Nanobody variants against a Eubacteriales Ig-like domain

A phenylalanine on one of the target's strands was the most distinctive residue of this site, a broad aromatic ring among small, polar and aliphatic neighbours. The target was an Ig-like domain-containing protein from Eubacteriales, and the binder was a nanobody (VHH) of 116 residues. Every structure and binding outcome described here came from computation rather than experiment.

Target sequence: MKEYVSVTAKFDEDGSLLPLVINWDDGRKYKIDKITDIRFASSLKSGGVGVRYTCQIMNHTRYLYLESNRWFVEK

Starting nanobody: EVQLVESGGGLVQPGRSLTLSCAASGFTIRTSFLGWYRQAPGKQRELVAAIYGRITGYADSVKGRFTISRDNAKNSIYLQMNSLRPEDTALYYCAAQDLVTDDTYWGQGTQVTVSS

Predicted starting complex, target first:
Amino acid sequence: MKEYVSVTAKFDEDGSLLPLVINWDDGRKYKIDKITDIRFASSLKSGGVGVRYTCQIMNHTRYLYLESNRWFVEK
Amino acid sequence: EVQLVESGGGLVQPGRSLTLSCAASGFTIRTSFLGWYRQAPGKQRELVAAIYGRITGYADSVKGRFTISRDNAKNSIYLQMNSLRPEDTALYYCAAQDLVTDDTYWGQGTQVTVSS
């Protein structure tokens, strides 16, 4: 189940998009301490390309997805 | 006008190599999701290789044999296909997704046939 979230991100000088902060609707902000892996997501029925970021947030590992210009997490 | 034009397909023997090219016009590929897809007769279209920034990804069936690359100055995307097998026979499409507009663009495809 996709849960769409707001994300503060940057483009680096190589054109890679790197997420920095996950912002929740209730005002919570979770700073991403470290990105330990980046890979393509698997579901491309509509021809879109997704990316999965493996993020470390306060000693927890969390997957953050970017697909079709939207960011989401799994519930 | 946005266009993606594939070239480089053809008939080759198993074990040989081909390079596919995709020339983009009307948009910049630098910040786009870029991919090569293929569709064989009677099968669903599948992602073969994709590139975004420094990140590349490949279908398991082509890892170690295919390499995607891009040239931002030429606004072009490439697929180097080595050690070709009959099961690689398909119509290969170049695709781009613009991160800002969420628009997805497709080429018309180039046929790759691997046969003795």
């Amino acid at each position: 189940m996709k849960e769409y979230v707001s994300v503060t991100a940057k483009f680096d000088e190589d054109g890679s998009l790197l997420p920095l902060v996950i912002n929740w609707d209730d005002g919570r902000k979770y700073k991403i301490d470290k990105i330990t892996d980046i890979r393509f997501a698997s579901s491309l029925k509509s021809g879109g390309v997704g990316v999965r970021y493996t993020c470390q947030i306060m000693n927890h590992t969390r997957y953050l997805y970017l697909e079709s210009n939207r960011w989401f997490v799994e519930k | 006008e946005v266009q993606l034009v594939e070239s480089g397909g053809g008939l080759v023997q198993p074990g040989r190599s081909l390079t596919l090219s995709c020339a983009a016009s009307g948009f910049t590929i630098r910040t786009s999701f870029l991919g090569w897809y293929r569709q064989a007769p009677g099968k669903q279209r599948e992602l073969v290789a994709a590139i975004y920034g420094r990140i590349t990804g490949y279908a398991d069936s082509v890892k170690g044999r295919f390499t995607i690359s891009r040239d931002n100055a030429k606004n072009s995307i490439y697929l180097q296909m080595n050690s070709l097998r009959p099961e690689d026979t398909a119509l290969y499409y170049c695709a781009a997704q613009d991160l800002v507009t969420d628009d997805t663009y497709w080429g018309q495809g180039t046929q790759v046939t691997v046969s003795s």

Residues are numbered sequentially along each chain, without an antibody numbering scheme, which makes that phenylalanine the target's Phe40. Each trial mutated the binder, building on the best design so far, and was compared with that design.

Trial 1 was R54E, which reversed a charge in CDR2. The starting design had no reliable placement on the target, so Arg54 had no assignable partners. The predicted effect on target engagement was a reduction, and arginine stayed. The variant could not be placed reliably either, so contacts could not explain the loss.

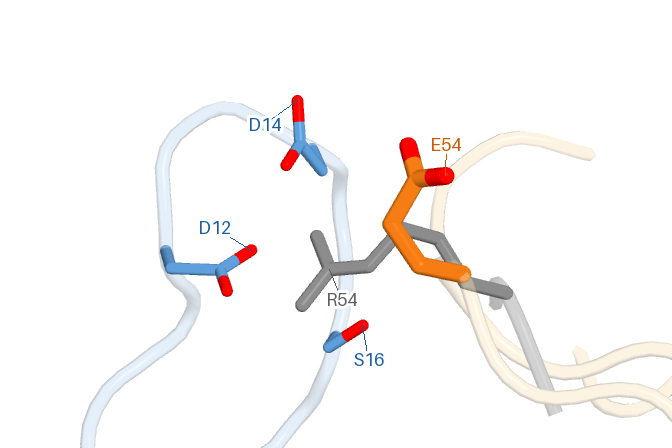
R54E near target Asp12, Asp14 and Ser16, with the old side chain in gray, the new one in orange and the target's residues in blue. The close-ups each come from a single predicted structure, whose polar contacts are dashed; some don't hold up in repeat predictions, and the text doesn't count them.

Trial 2, R30Q, replaced a CDR1 arginine, whose partners were also unknown, with a neutral amide. In its presence, predicted binding appeared unaffected, and the starting design stood. The binding geometry remained uncertain, so the tie said little about what Arg30 might do in a well-formed interface.

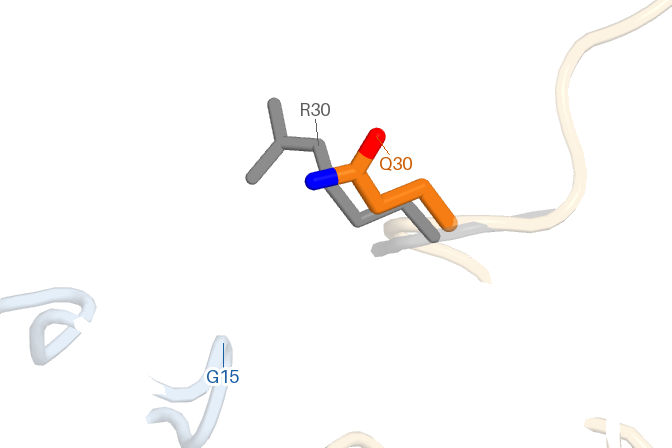
R30Q shown with target Gly15.

Trial 3, L99V/D102G, shortened a hydrophobic side chain in CDR3 and removed an acidic one nearby, neither with defined contacts. The pair made the nanobody a better predicted binder, and both mutations were carried forward. The complex could now be modelled with confidence: Val99 rested against target Phe11, while Gly102 only grazed target Ser68 and Asn69. Valine may have fitted more easily beside the aromatic ring, but this trial alone could not divide the credit.

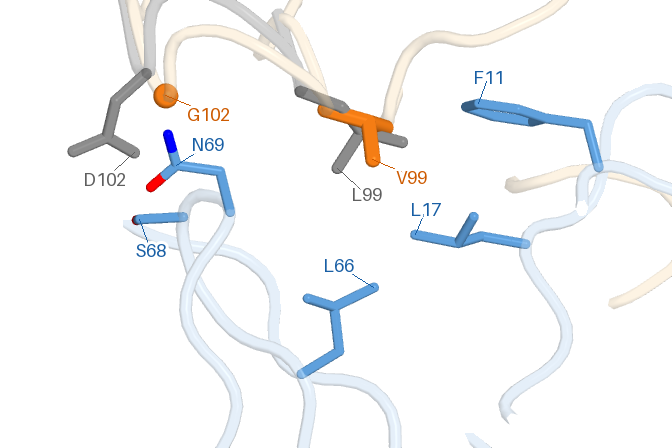
L99V/D102G with target Phe11, Leu17, Leu66, Ser68 and Asn69.

Trial 4, I29V, trimmed a CDR1 residue that had no lasting contact with the target. It was likely a wash for predicted binding and was not kept. Val29 made no stable contact either. Elsewhere, binder Tyr37 and Trp106 gained contacts while binder Thr31 and Gln97 lost some, shifts that may have cancelled out.

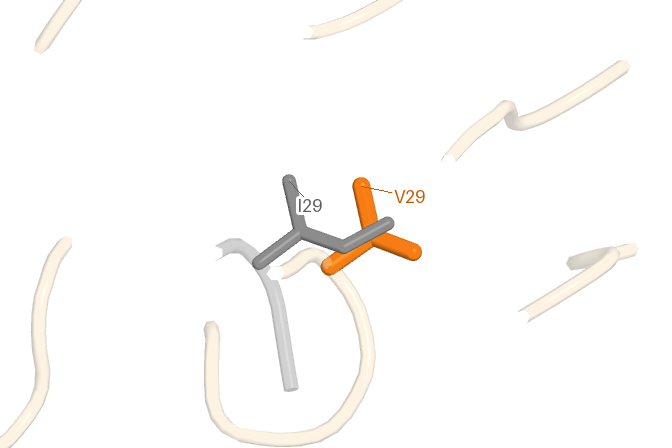
I29V, with no target residue close enough to be drawn.

Trial 5, T101L, changed a CDR3 threonine whose backbone hydrogen-bonded to target Asn69. It was best thought of as neutral for modelled binding, and threonine stayed. Leu101 merely brushed Asn69, which suggested that the bond was dispensable here and that the larger hydrophobic side chain found little to cover.

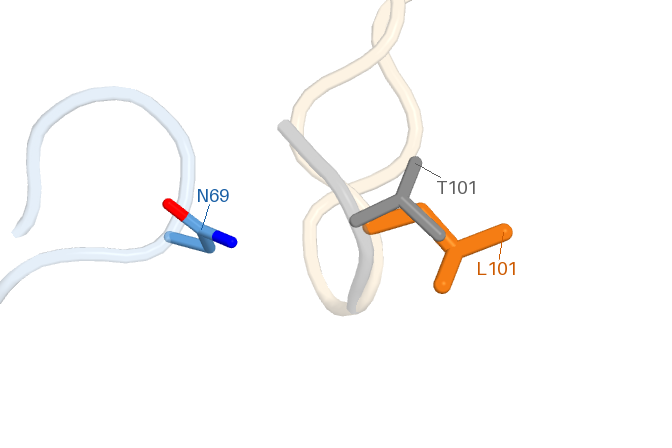
T101L beside target Asn69.

Trial 6, G102D, put aspartate back where glycine had lightly touched target Ser68 and Asn69. Predicted engagement was comparable to that of the best design so far, which kept its glycine. Asp102 lay against both residues. Binder Gln97 traded its contact with target Ser68 for a hydrogen bond to the backbone of target Val49, and binder Thr101 lost its bond to Asn69. Because this variant differed from the start only by L99V, it pointed to valine as the source of the gain in trial 3.

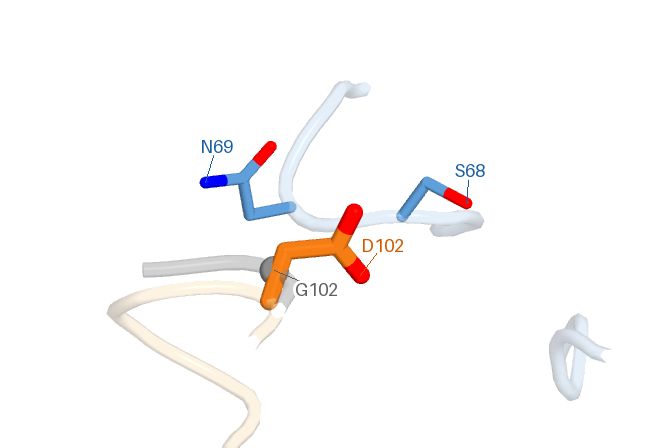
G102D beside target Ser68 and Asn69.

Trial 7, T56V, exchanged a hydroxyl for a methyl group on a CDR2 residue at the fringe of target Phe40. With valine present, computed binding appeared unchanged, and the mutation was set aside. Val56 also just skimmed the ring, probably too lightly for its added hydrophobicity to matter.

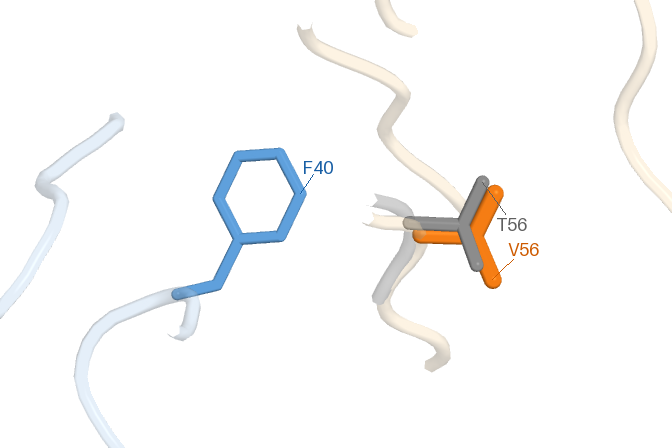
T56V near target Phe40.

Trial 8 was Y52Q in CDR2. Tyr52 had leaned on target Ser16 and Phe40 and hydrogen-bonded to the backbone of target Leu17. Relative to the best design so far, the mutation made a far better predicted binder, and it was carried forward. Gln52 hydrogen-bonded to the target backbone at Gly15 and Leu17 while fitting against Ser16, Leu17 and Phe40. Around it, binder Tyr37 bonded to the backbone of target Gly48, binder Leu47 reached target Ser42, and the backbone of binder Arg54 bonded to target Ser16. An amide can both donate and accept hydrogen bonds, which suits an exposed stretch of backbone, and removing the bulky ring may also have let the surfaces settle together.

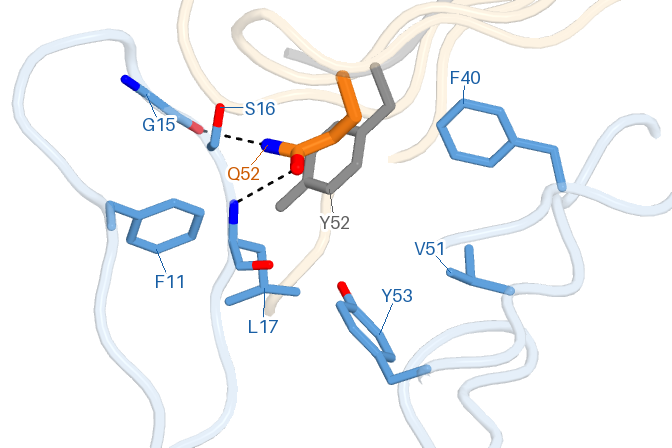
Y52Q among target residues including Gly15, Ser16, Leu17 and Phe40.

Trial 9, F33I, altered a CDR1 ring that sat on a hydrophobic patch formed by target Phe40, Val49, Val51 and Leu66. It was likely an improvement in predicted binding, and it was kept. Ile33 touched only Phe40 and Val49. Binder Tyr37 now also met Val49 and the backbone of binder Gly102 bonded to target Ser68, although binder Leu47 left target Ser42. The smaller side chain perhaps let its neighbours seat better, so touching more of the target did not have to mean fitting it better.

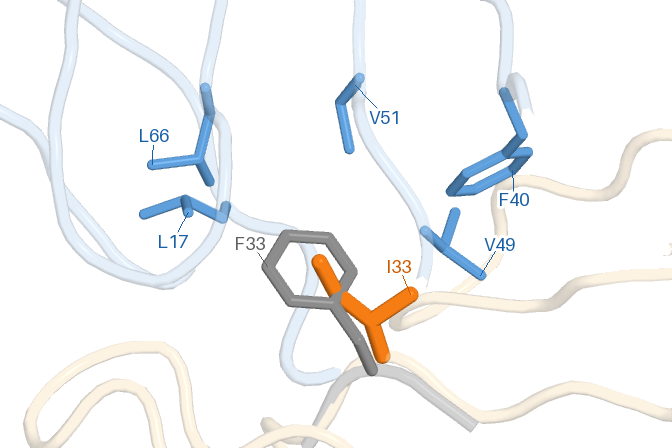
F33I with target Leu17, Phe40, Val49, Val51 and Leu66.

Trial 10, Q97R, put a longer, charged side chain where a CDR3 glutamine had hydrogen-bonded to the backbone of target Val49. It amounted to a downgrade in expected binding, and glutamine stayed. Arg97 instead lay against target Ser68 and bonded to it, while binder Leu47 lost touch with target Ala41. The new bond was apparently a poor substitute for the one to the backbone, or arginine was too large for the space.

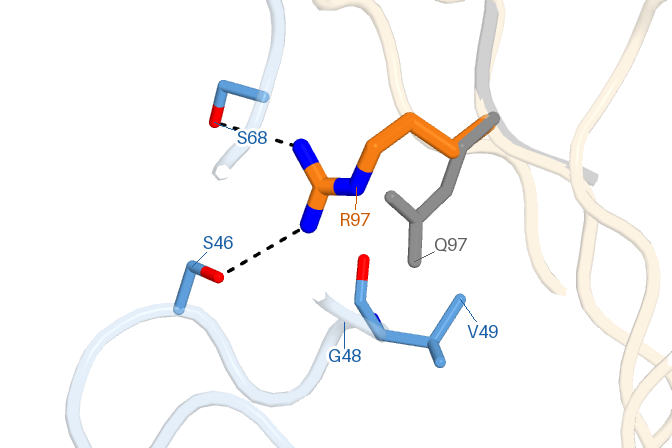
Q97R with target Ser46, Gly48, Val49 and Ser68.

Trial 11 was R30Q/Q52N. Arg30 had hydrogen-bonded to the target backbone at Asp12 and Glu13 and rested on Gly15, while Gln52 bonded to target Gly15 and Leu17. The predicted effect was reduced engagement, and neither mutation was kept. Gln30 made only glancing contact with target Glu13, Asp14 and Gly15. Asn52 retained glutamine's hydrogen bonds and added one from its backbone to target Ser16, but no longer packed against Leu17. Binder Gly102 also lost its bond to target Ser68. Either mutation could have been responsible, since the earlier tie for R30Q came from a design with no settled interface.

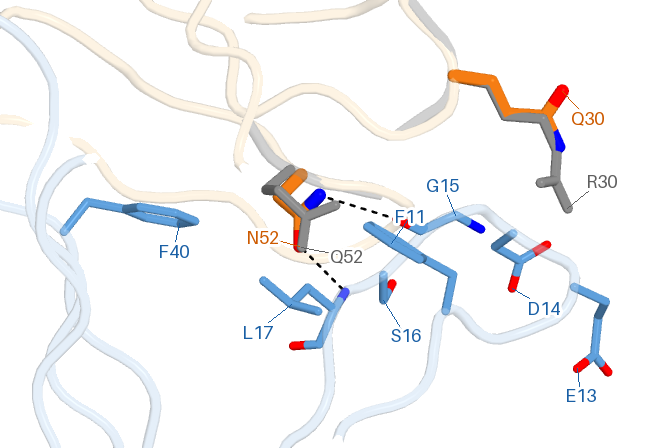
R30Q/Q52N with target residues including Glu13, Asp14, Gly15, Ser16, Leu17 and Phe40.

Trial 12, I55W, enlarged a CDR2 residue that lay on target Ile38 and Phe40. It gave an equivalent predicted binder, so isoleucine remained. Trp55 kept those partners and spread onto target Ser16, Leu17 and Leu18, while binder Arg54 stopped packing against target Asp14. There seemed to be room for a large ring, but the extra coverage brought no net benefit.

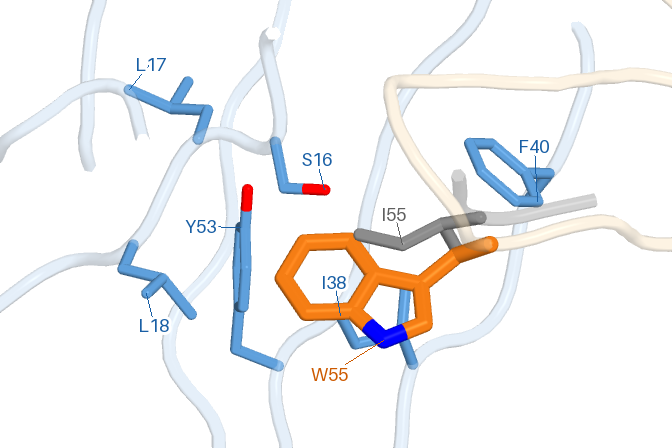
I55W with target residues including Ser16, Leu17, Leu18, Ile38 and Phe40.

Trial 13, G53H, added a side chain where a CDR2 glycine had just brushed target Asp14, Gly15 and Ser16. It was likely a large setback for predicted binding, and glycine stayed. His53 pressed against Asp14 and Ser16 and hydrogen-bonded to each, in Asp14's case to the backbone. However, binder Gln52 lost its bond to target Gly15, binder Arg30 its bond to target Asp12, and binder Leu47 its contact with target Ala41. The ring probably wedged the surfaces apart, or the loop needed a backbone shape that glycine adopts most easily.

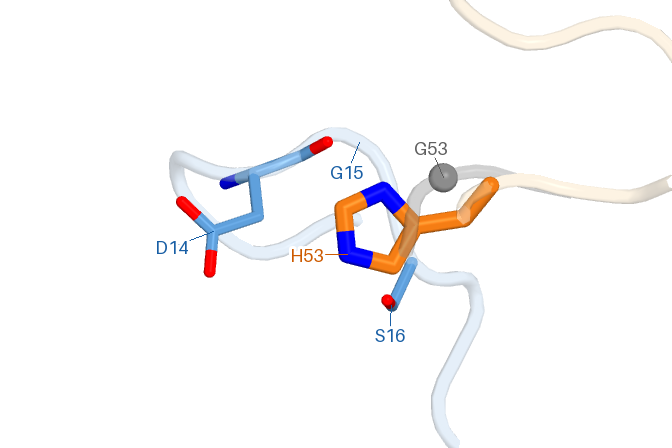
G53H beside target Asp14, Gly15 and Ser16.

Trial 14, Q52I, substituted a branched hydrocarbon for the amide that bonded to the target backbone at Gly15 and Leu17. In its presence, modelled binding appeared greatly diminished, and it was discarded. Ile52 still touched target Leu17 and Phe40 but made no hydrogen bonds. Binder Leu47 regained target Ser42, and binder Tyr37 lost target Val49. Covering polar backbone groups without offering them a partner is costly, which plausibly explained the drop.

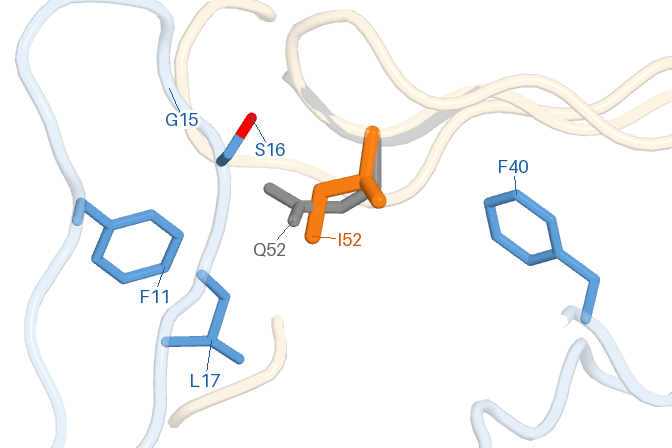
Q52I with target Phe11, Gly15, Ser16, Leu17 and Phe40.

Trial 15 was T31H/V100N. Thr31 in CDR1 had rested on target Phe11, and the backbone of Val100 in CDR3 had bonded to target Asn69. The pair could be read as neutral for computed binding and was not adopted. His31 kept Phe11 and reached target Gly15, and Asn100 preserved the backbone bond, which needs no particular side chain. The bonds from binder Arg30 to target Asp12 and from binder Gly102 to target Ser68 disappeared, perhaps offsetting any gain.

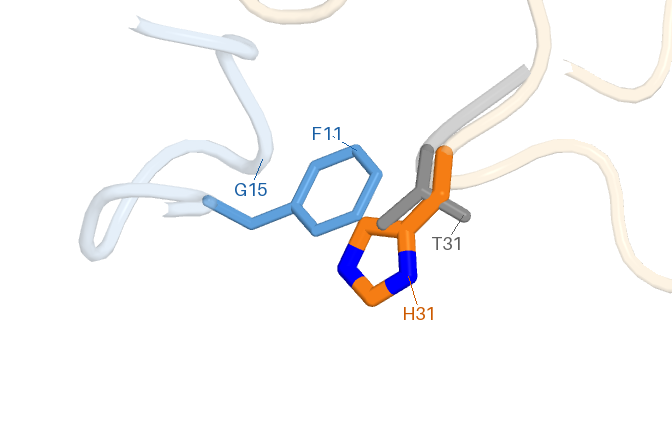
T31H beside target Phe11 and Gly15.

Trial 16, Q52L, placed a nonpolar side chain of similar size where glutamine engaged target Gly15, Ser16, Leu17 and Phe40. Predicted engagement fell far below that of the best design so far, and glutamine stayed. Leu52 packed only against Phe40 and bonded through its own backbone to Ser16. Binder Leu47 and Tyr37 changed contacts as in trial 14, and binder Arg30 lost its bond to target Asp12. Tyrosine, isoleucine and leucine all reached Phe40 yet fared much worse than glutamine, suggesting that what mattered was an amide bridging the backbone of Gly15 and Leu17.

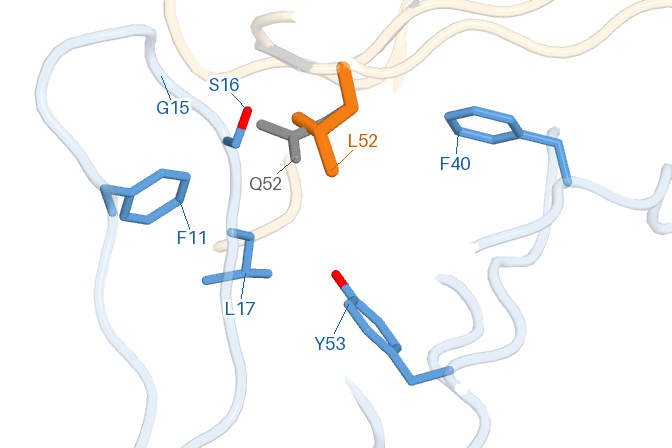
Q52L among target residues including Gly15, Ser16, Leu17 and Phe40.

Trial 17, T31L, made the CDR1 residue on target Phe11 larger and more hydrophobic. With leucine there, predicted binding appeared unaffected, and threonine was retained. Like histidine, Leu31 touched target Phe11 and Gly15, while binder Arg30 lost its bond to target Asp12. Extra bulk here seemed to trade one contact for another.

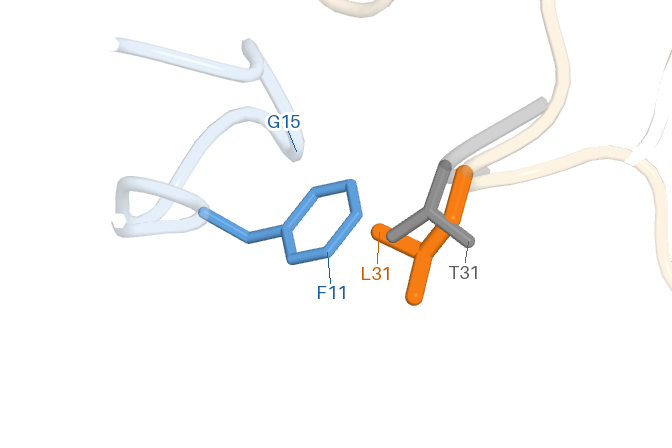
T31L beside target Phe11 and Gly15.

The best design overall was the one from trial 9, carrying F33I/Y52Q/L99V/D102G. It was predicted to bind far better than the start, and its interface was modelled with confidence.

Final nanobody: EVQLVESGGGLVQPGRSLTLSCAASGFTIRTSILGWYRQAPGKQRELVAAIQGRITGYADSVKGRFTISRDNAKNSIYLQMNSLRPEDTALYYCAAQDVVTGDTYWGQGTQVTVSS

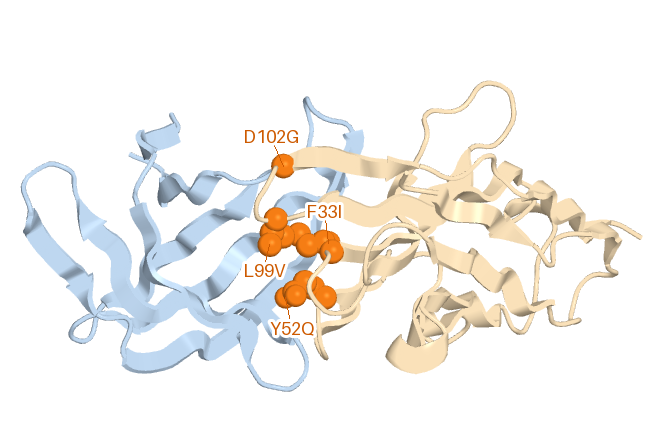
The whole final complex, with the target in pale blue, the binder in pale orange and the side chains that differ from the start as orange spheres.

The predictions favored a binder that satisfied the target's exposed backbone and covered its hydrophobic patches with compact side chains. The clearest preference was for glutamine at binder position 52, facing target Gly15 and Leu17, with glycine beside it at 53. Isoleucine at 33 suited target Phe40 and Val49, valine at 99 suited target Phe11, Leu17 and Leu66, and glutamine at 97 suited the backbone of target Val49. Binder Arg54 formed a salt bridge with target Asp14 in the final model, a plausible reason why glutamate fared worse there. Binder Arg30 bonded to the backbone of the same acidic loop, though its own contribution remained uncertain. The binder's Tyr37, Leu47, Ala50 and Arg70 also made contacts but were never varied.

The substitutions tried at binder positions 29, 31, 55, 56 and 100 to 102 made little predicted difference. The changes to avoid, by these predictions, were an aliphatic or aromatic residue at 52, bulk at 53, a negative charge at 54, arginine at 97, and the larger phenylalanine and leucine at 33 and 99, respectively.